# Side-chain swaps in a nanobody against an ABM domain-containing protein

The target is an ABM domain-containing protein from Alteromonadaceae.

Target sequence: MCTTTIEMVSYRLKAGISIEDLRATHSAVNNFCLAQPGFLYRSISQDEHQTWFDVVYWKTMDDAKAAGEAFMQSNIGQILVNLIDNTTMQMRHMLADAEAYPQMLAIYANHGTSETPGL

Starting nanobody, numbered sequentially along the chain: EVQLQASGGGLVQAGGSLRLSCAASGRTSSIIAMAWFRQAPGKEREFVTAIDLFGVISSYTDSVKGRFTISRDNAKNTVYLEMNSLKPEDTAVYYCATSEKWKSGKYIREGDYDYWGQGTQVTVSS

Here is the predicted structure of the unmutated complex.
Amino acid sequence: MCTTTIEMVSYRLKAGISIEDLRATHSAVNNFCLAQPGFLYRSISQDEHQTWFDVVYWKTMDDAKAAGEAFMQSNIGQILVNLIDNTTMQMRHMLADAEAYPQMLAIYANHGTSETPGL
Amino acid sequence: EVQLQASGGGLVQAGGSLRLSCAASGRTSSIIAMAWFRQAPGKEREFVTAIDLFGVISSYTDSVKGRFTISRDNAKNTVYLEMNSLKPEDTAVYYCATSEKWKSGKYIREGDYDYWGQGTQVTVSS
Repeated sequence: MCTTTIEMVSYRLKAGISIEDLRATHSAVNNFCLAQPGFLYRSISQDEHQTWFDVVYWKTMDDAKAAGEAFMQSNIGQILVNLIDNTTMQMRHMLADAEAYPQMLAIYANHGTSETPGL
Repeated sequence: EVQLQASGGGLVQAGGSLRLSCAASGRTSSIIAMAWFRQAPGKEREFVTAIDLFGVISSYTDSVKGRFTISRDNAKNTVYLEMNSLKPEDTAVYYCATSEKWKSGKYIREGDYDYWGQGTQVTVSS
């Protein structure tokens, strides 16, 4: 029995690095993630304080950790890390405690099992 | 250029505890790995443990496993070594080091490190 793992990475960019430099990595990082076993969803966003949040959903903790190891060996991993102010980087792995999906999305998210919320 | 300042050493009785700190200053935004090495009198400097940007520990040398714990605070640019159950053979100068290298292997060799602290003396008496 496996519980969805949520990986949250936050950081600010190094001095002299532009938002466009980071945005140029989004497609390649997405492609990296899509190729990893157990990948479910990625969203990268920025808050009002110029902090970036890269949130990734994995089927299991083992999938998330294996993807992290592969990322450390990848060219896109090196490119991304070079843009980040490492003094601001934080990373957490969390186990999903509750999840809710629209009925149509829940069908696609599970292998034939609907997780429609009950009333 | 990165400067490293190690502190927290001292004289302690066998079975005691110490916590070492190593603060990095200067151009710290590119530090990937931080480590502790030690050099006992008359011996070559040896690897103790290392931790990378993501908190992954490369290893602990066998003689300190279960007794020493490395940790890192990215915001403070500081690496720590919590040392418990100290033994006379732990007596050494403890050096911290940082690496800016991106690599696929473990950070266990002296050649992996770009900058070194001045060291802090740990002396464990019987």

All structures and outcomes here are computed, and none is measured by experiment.

## Valine in place of Ile31

Binder Ile31, in CDR1, hydrogen-bonds through its backbone to target Asn86. The bottom line on valine is that predicted binding is essentially unaffected, so the starting design remains the running best. The bond persists, and binder Asp52 gains contact with target Met72. A slightly smaller hydrophobic side chain apparently serves equally well.

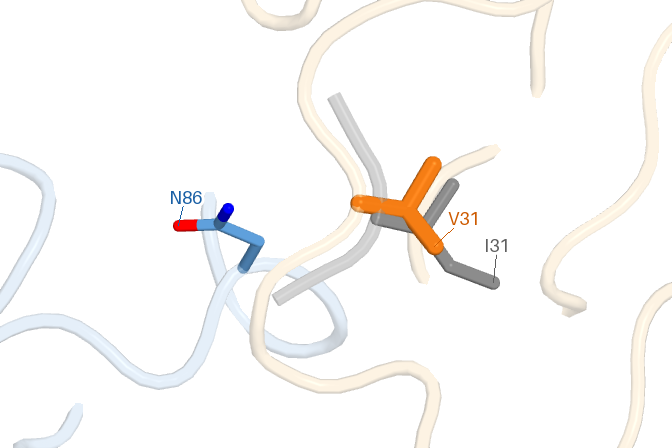
Valine (orange) in place of binder Ile31 (gray), with target Asn86 (blue). The close-ups each come from a single predicted structure, whose polar contacts are dashed; the text goes by what most predictions agree on, which may be fewer bonds.

## Aspartate in place of Ser29, histidine in place of Leu53

Binder Ser29 lies against target Lys14 and Asp85 and makes backbone hydrogen bonds to Asn86. Binder Leu53, in CDR2, touches target Asn86 and Met89. We expect this mutant to bind far more weakly than the running best. It cannot be placed reliably on the target, so contacts do not show which swap is responsible.

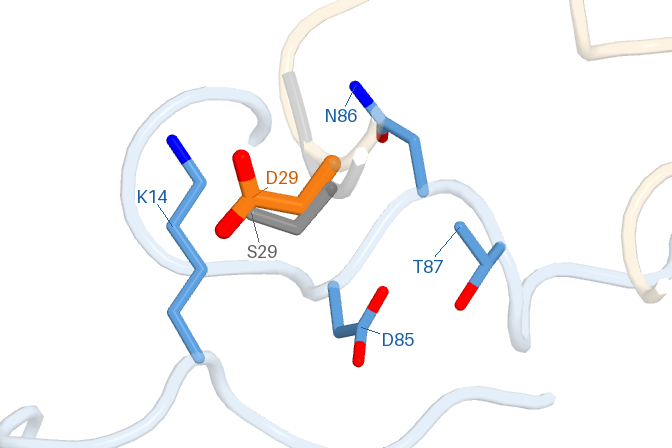
Aspartate in place of binder Ser29, with target Lys14, Asp85, Asn86 and Thr87.

## Glutamine in place of both Ser30 and Trp102

Binder Ser30 hydrogen-bonds to target Lys14. In CDR3, Trp102 covers target Met72, Gly77, Gln78 and Val81 and bonds to the Met72 backbone. Modelled against the target, the mutant shows a large loss in affinity. Its position is uncertain. Removing the broad indole ring is a plausible cause, though neither swap is tested alone.

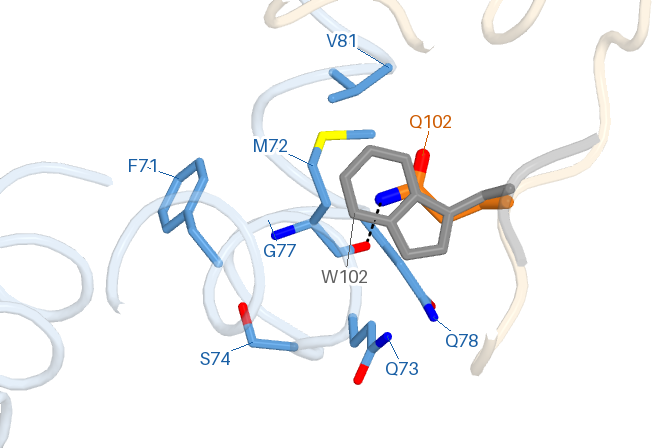
Glutamine in place of binder Trp102, with target Met72, Gly77, Gln78 and Val81.

## Phenylalanine in place of Ser29, asparagine in place of Ser104

Binder Ser29 adjoins target Lys14, Asp85 and Asn86, while Ser104 in CDR3 touches target Gln73. The net result is poorer predicted binding. No dependable binding geometry emerges, which leaves the cause unresolved.

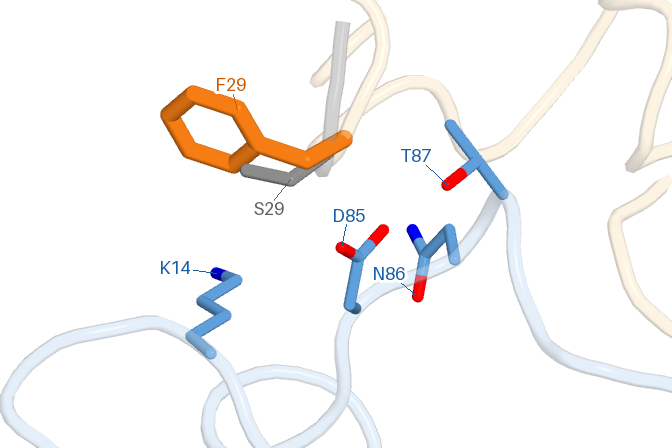
Phenylalanine in place of binder Ser29, with target Lys14, Asp85, Asn86 and Thr87.

## Glycine in place of Phe54, phenylalanine in place of Trp102

Phe54, in CDR2, rests on target Met72, Met89 and Met91, and binder Trp102 both touches and hydrogen-bonds to that same Met72. Binding is expected to be weaker than the running best's. Binder Gly54 only grazes target Met89 and Met91, while binder Phe102 keeps the packing but lacks the bond. Either deficit could outweigh the contacts that binder Leu53 and Val56 gain.

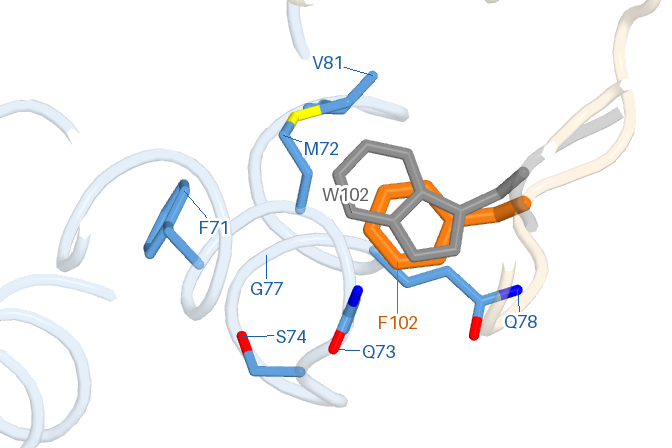
Phenylalanine in place of binder Trp102, with target Met72, Gln73, Gln78 and Val81.

## Asparagine in place of Ser29, serine in place of Lys103

Binder Ser29 contacts target Lys14, Asp85 and Asn86, whereas Lys103 in CDR3 scarcely reaches target Met72. Assessed against the target, this mutant gains predicted affinity and becomes the running best.

Binder Asn29 keeps the contact with target Asp85 and the backbone pairing with Asn86, and binder Ser103 stays peripheral. Binder Asp52 now meets target Met72, while framework Asn77 leaves target Thr87. These small shifts do not clearly explain the gain, and both swaps carry forward.

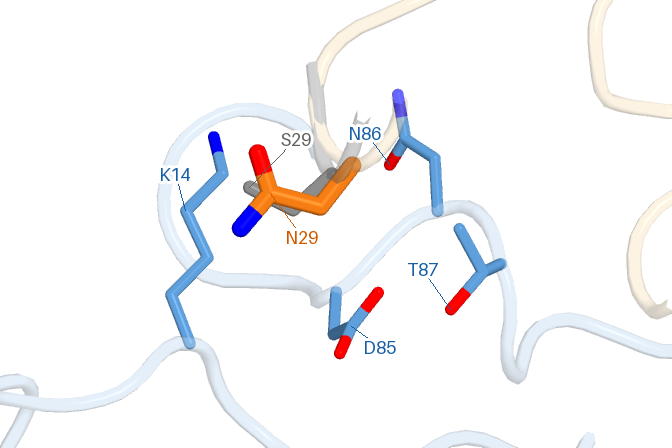
Asparagine in place of binder Ser29, with target Lys14, Asp85, Asn86 and Thr87.

## Aspartate in place of Ile31

Binder Ile31 engages target Asn86 through its backbone. The bottom line on aspartate is much poorer predicted binding. That bond survives, but binder Trp102 loses its bond to target Met72 and picks up contact with Gln73. Since valine is tolerated, a hydrophobic side chain here may support the binding loops in a way that a charged one cannot.

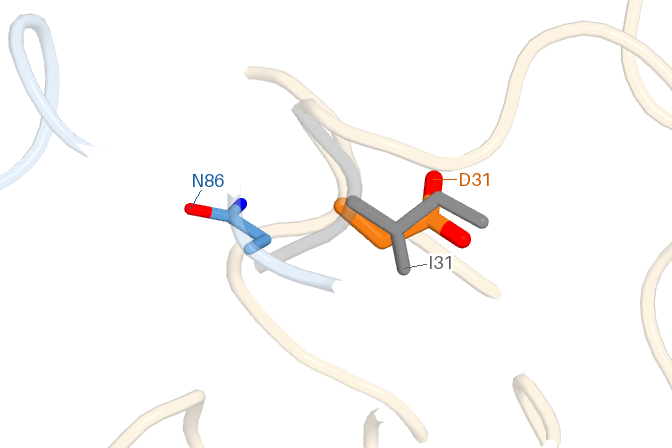
Aspartate in place of binder Ile31, with target Asn86.

## Asparagine in place of Ser103, tyrosine in place of Ser104

In the running best, these CDR3 serines only brush target Met72 and Gln73, respectively. For this mutant we expect stronger binding, and it takes over as the running best.

Binder Tyr104 lies against target Gln73 and Ser74 and hydrogen-bonds to Asn75, while binder Asn103 has no lasting contact. The target's Met72 backbone now bonds to binder Gly105 instead of Trp102, and framework Asn74 loses contact with target Thr87. Tyrosine's reach and hydroxyl plausibly suit this polar stretch, although its contribution is not isolated.

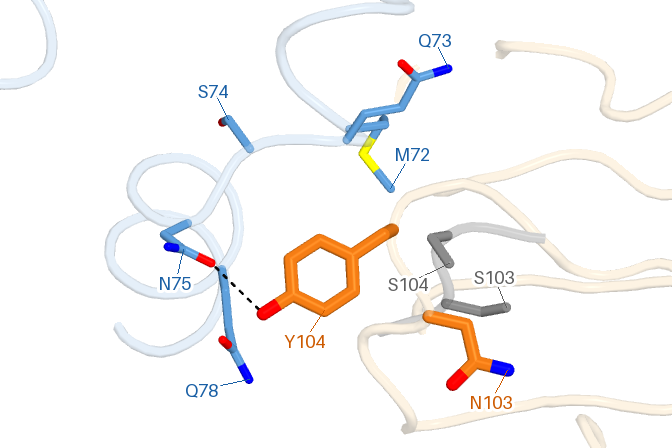
Asparagine and tyrosine in place of binder Ser103 and Ser104, with target Met72, Gln73, Ser74 and Asn75.

## Threonine in place of Gly105, tryptophan in place of Tyr107

Binder Gly105 pairs backbone to backbone with target Met72, which binder Tyr107 hardly reaches. Computed against the target, the mutant loses affinity. Binder Thr105 makes no stable contact and Tyr104 loses its target partners, although Trp102 regains its bond to target Met72. The loop may need glycine's flexibility to position the tyrosine, but the second swap could also contribute.

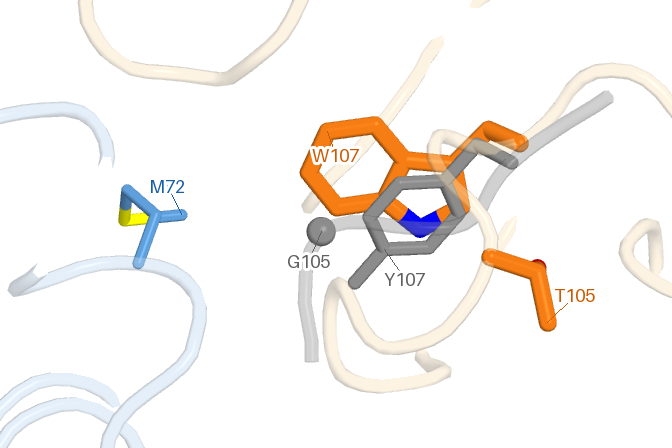
Threonine and tryptophan in place of binder Gly105 and Tyr107, with target Met72.

## Histidine in place of Asn29, serine in place of Ile31

Binder Asn29 touches target Asp85, and both CDR1 residues bond through their backbones to target Asn86. Overall, predicted binding is poorer. Both bonds remain, but binder His29 leans on target Lys14 instead of Asp85. That shift, or the loss of a hydrophobic side chain at binder position 31, may be responsible.

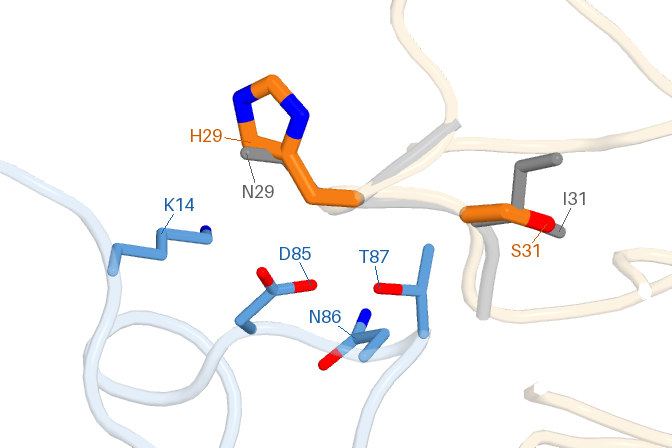
Histidine and serine in place of binder Asn29 and Ile31, with target Lys14, Asp85 and Asn86.

## Tyrosine in place of Asn29

Binder Asn29, beside target Asp85 and Asn86, now changes alone. We expect binding far weaker than the running best's. Like histidine, tyrosine keeps the backbone pairing and trades target Asp85 for Lys14. Together with the phenylalanine mutant, this suggests that rings fit poorly against this part of the target.

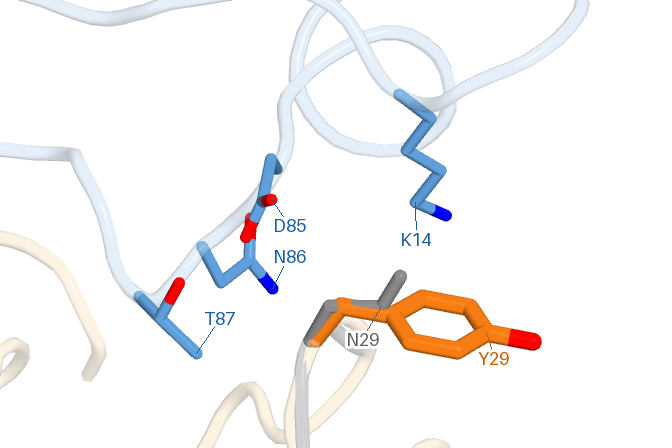
Tyrosine in place of binder Asn29, with target Lys14, Asp85, Asn86 and Thr87.

## Alanine in place of Ser30, threonine in place of Ile31

Binder Ser30 and Ile31 hydrogen-bond to target Lys14 and Asn86, respectively. Set against the target, the mutant suffers a large predicted loss in affinity. Neither new residue holds a contact, and binder Asn29 also releases target Asp85 and Asn86. CDR1 appears to disengage, perhaps for want of the serine hydroxyl, the hydrophobic isoleucine or both.

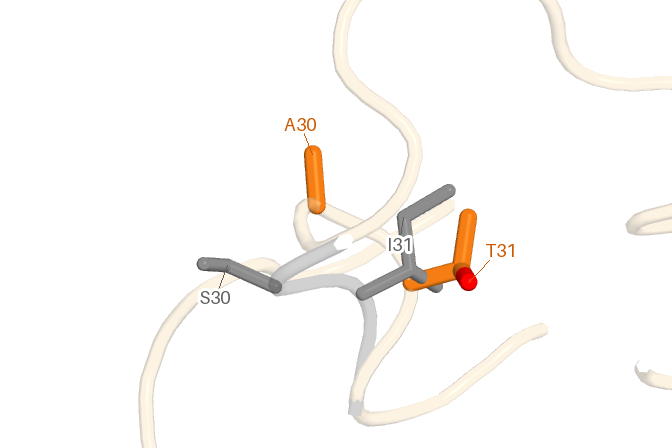
Alanine and threonine in place of binder Ser30 and Ile31, with the old binder overlaid on the new pose and no target residue near enough to draw.

## Glycine in place of Asp52

Asp52, in CDR2, sits against target Met72. The bottom line on glycine is poorer predicted binding. The contact nearly vanishes, although binder Val56 now reaches target Gly68 and Met72, and framework Asn74 returns to target Thr87. Lost side-chain packing or a looser loop may cost more than these contacts supply.

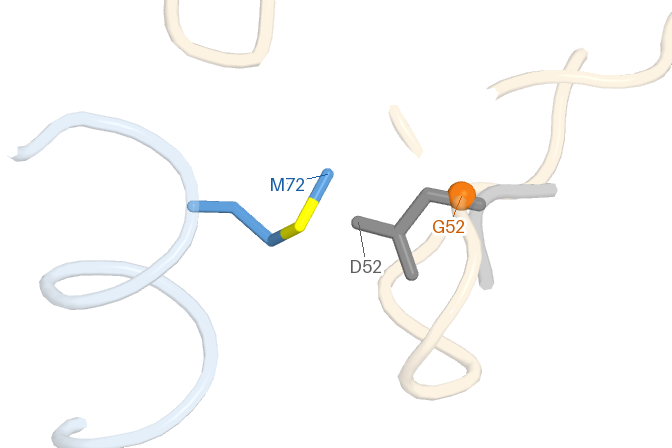
Glycine in place of binder Asp52, with target Met72.

## Glutamate in place of Phe54, isoleucine in place of Tyr104

Binder Phe54 now occupies a hydrophobic patch of target Phe71, Met72, Val81, Met89 and Met91, and binder Tyr104 spans target Gln73 to Asn75. Expected binding for this mutant falls far below the running best's. It has no reliable placement. A carboxylate probably suits the patch poorly, and isoleucine cannot supply tyrosine's hydrogen bond, but the two effects cannot be separated.

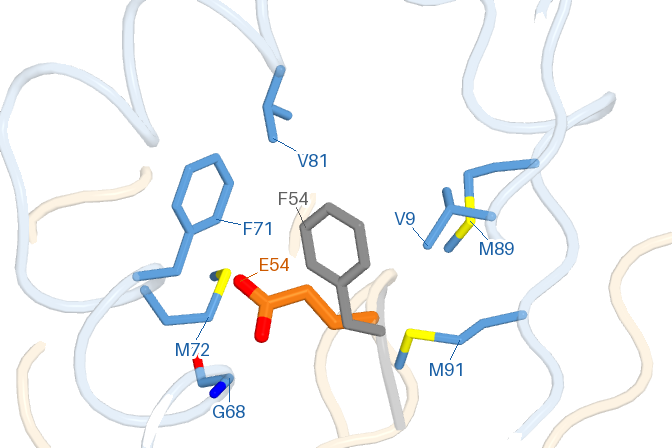
Glutamate in place of binder Phe54, overlaid on the earlier design's pose, with target Phe71, Met72, Val81, Met89 and Met91.

## Tryptophan in place of Phe54, serine in place of Gly105

Binder Phe54 covers the hydrophobic patch, and Gly105 bonds to the backbone of target Met72. Modelled on the target, the mutant loses affinity. Binder Trp54 keeps the patch and adds target Val9, but binder Ser105 has no steady partner, and CDR3 loses its bonds to target Met72, Ser74 and Asn75. As with threonine, replacing the glycine may distort the loop, though neither mutant isolates this.

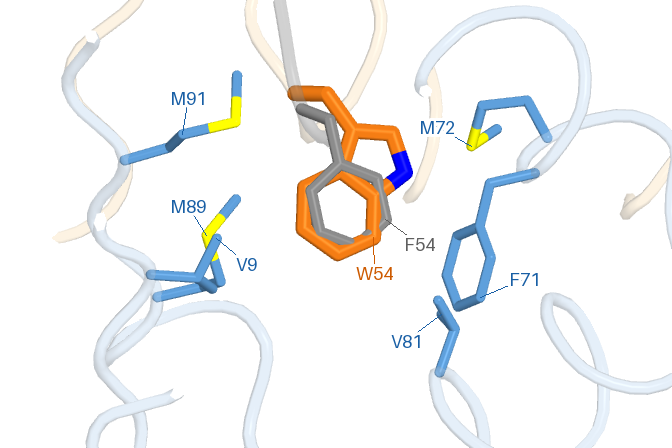
Tryptophan in place of binder Phe54, with target Val9, Phe71, Met72, Met89 and Met91.

## Arginine in place of Phe54

Binder Phe54 makes only nonpolar contacts, including those with target Met72, Met89 and Met91. The net result of arginine is improved predicted binding, making this mutant the running best.

Binder Arg54 gives up target Phe71 and Val81 but keeps the methionines, hydrogen-bonds to the target's Gly68 backbone and forms a salt bridge with its Glu69. Binder Leu53 also gains target Met72. Arginine's aliphatic stem likely preserves packing while its charged tip reaches the patch's polar rim.

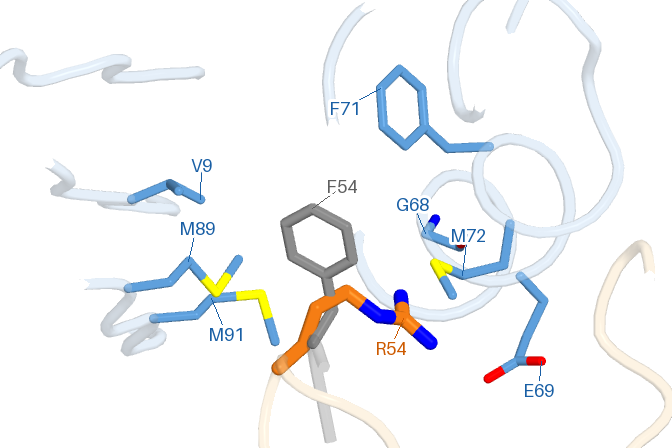
Arginine in place of binder Phe54, with target Gly68, Glu69, Met72, Met89 and Met91.

## The final design and what the predictions favor

The best design overall carries Asn29, Arg54, Asn103 and Tyr104, and is predicted to bind far better than the start, with a confidently modelled interface.

Final sequence: EVQLQASGGGLVQAGGSLRLSCAASGRTNSIIAMAWFRQAPGKEREFVTAIDLRGVISSYTDSVKGRFTISRDNAKNTVYLEMNSLKPEDTAVYYCATSEKWNYGKYIREGDYDYWGQGTQVTVSS

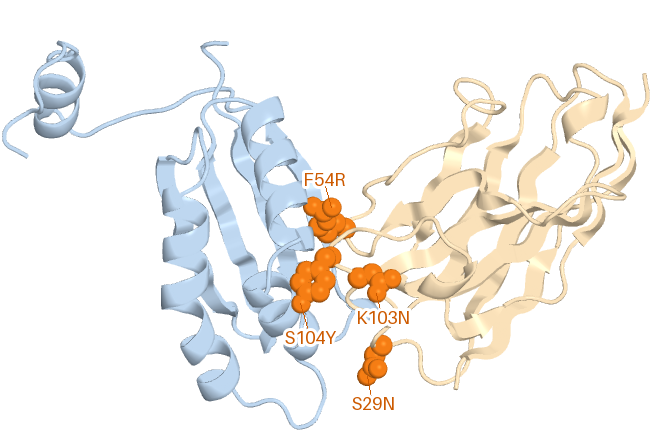
The final complex, with the target pale blue, the binder pale orange and side chains that differ from the start as orange spheres.

The predictions favor a CDR1 whose backbone bonds to target Asn86, with a compact, neutral polar residue at binder position 29, serine at 30 facing target Lys14, and isoleucine or valine at 31. Rings at 29 and aspartate at 31 are best avoided, and other polar residues at 31 fare poorly in paired swaps.

Around the target's methionines, they favor keeping binder Asp52 and Leu53, with arginine at 54 to combine packing with a salt bridge to target Glu69. In CDR3, they favor tryptophan at 102 against the target helix bearing Gln78 and Val81, tyrosine at 104 reaching target Asn75, and glycine at 105 pairing with the target's Met72 backbone. On the less certain evidence of paired swaps, they disfavor glycine or glutamate at binder position 54, smaller residues at 102 and added side chains at 105.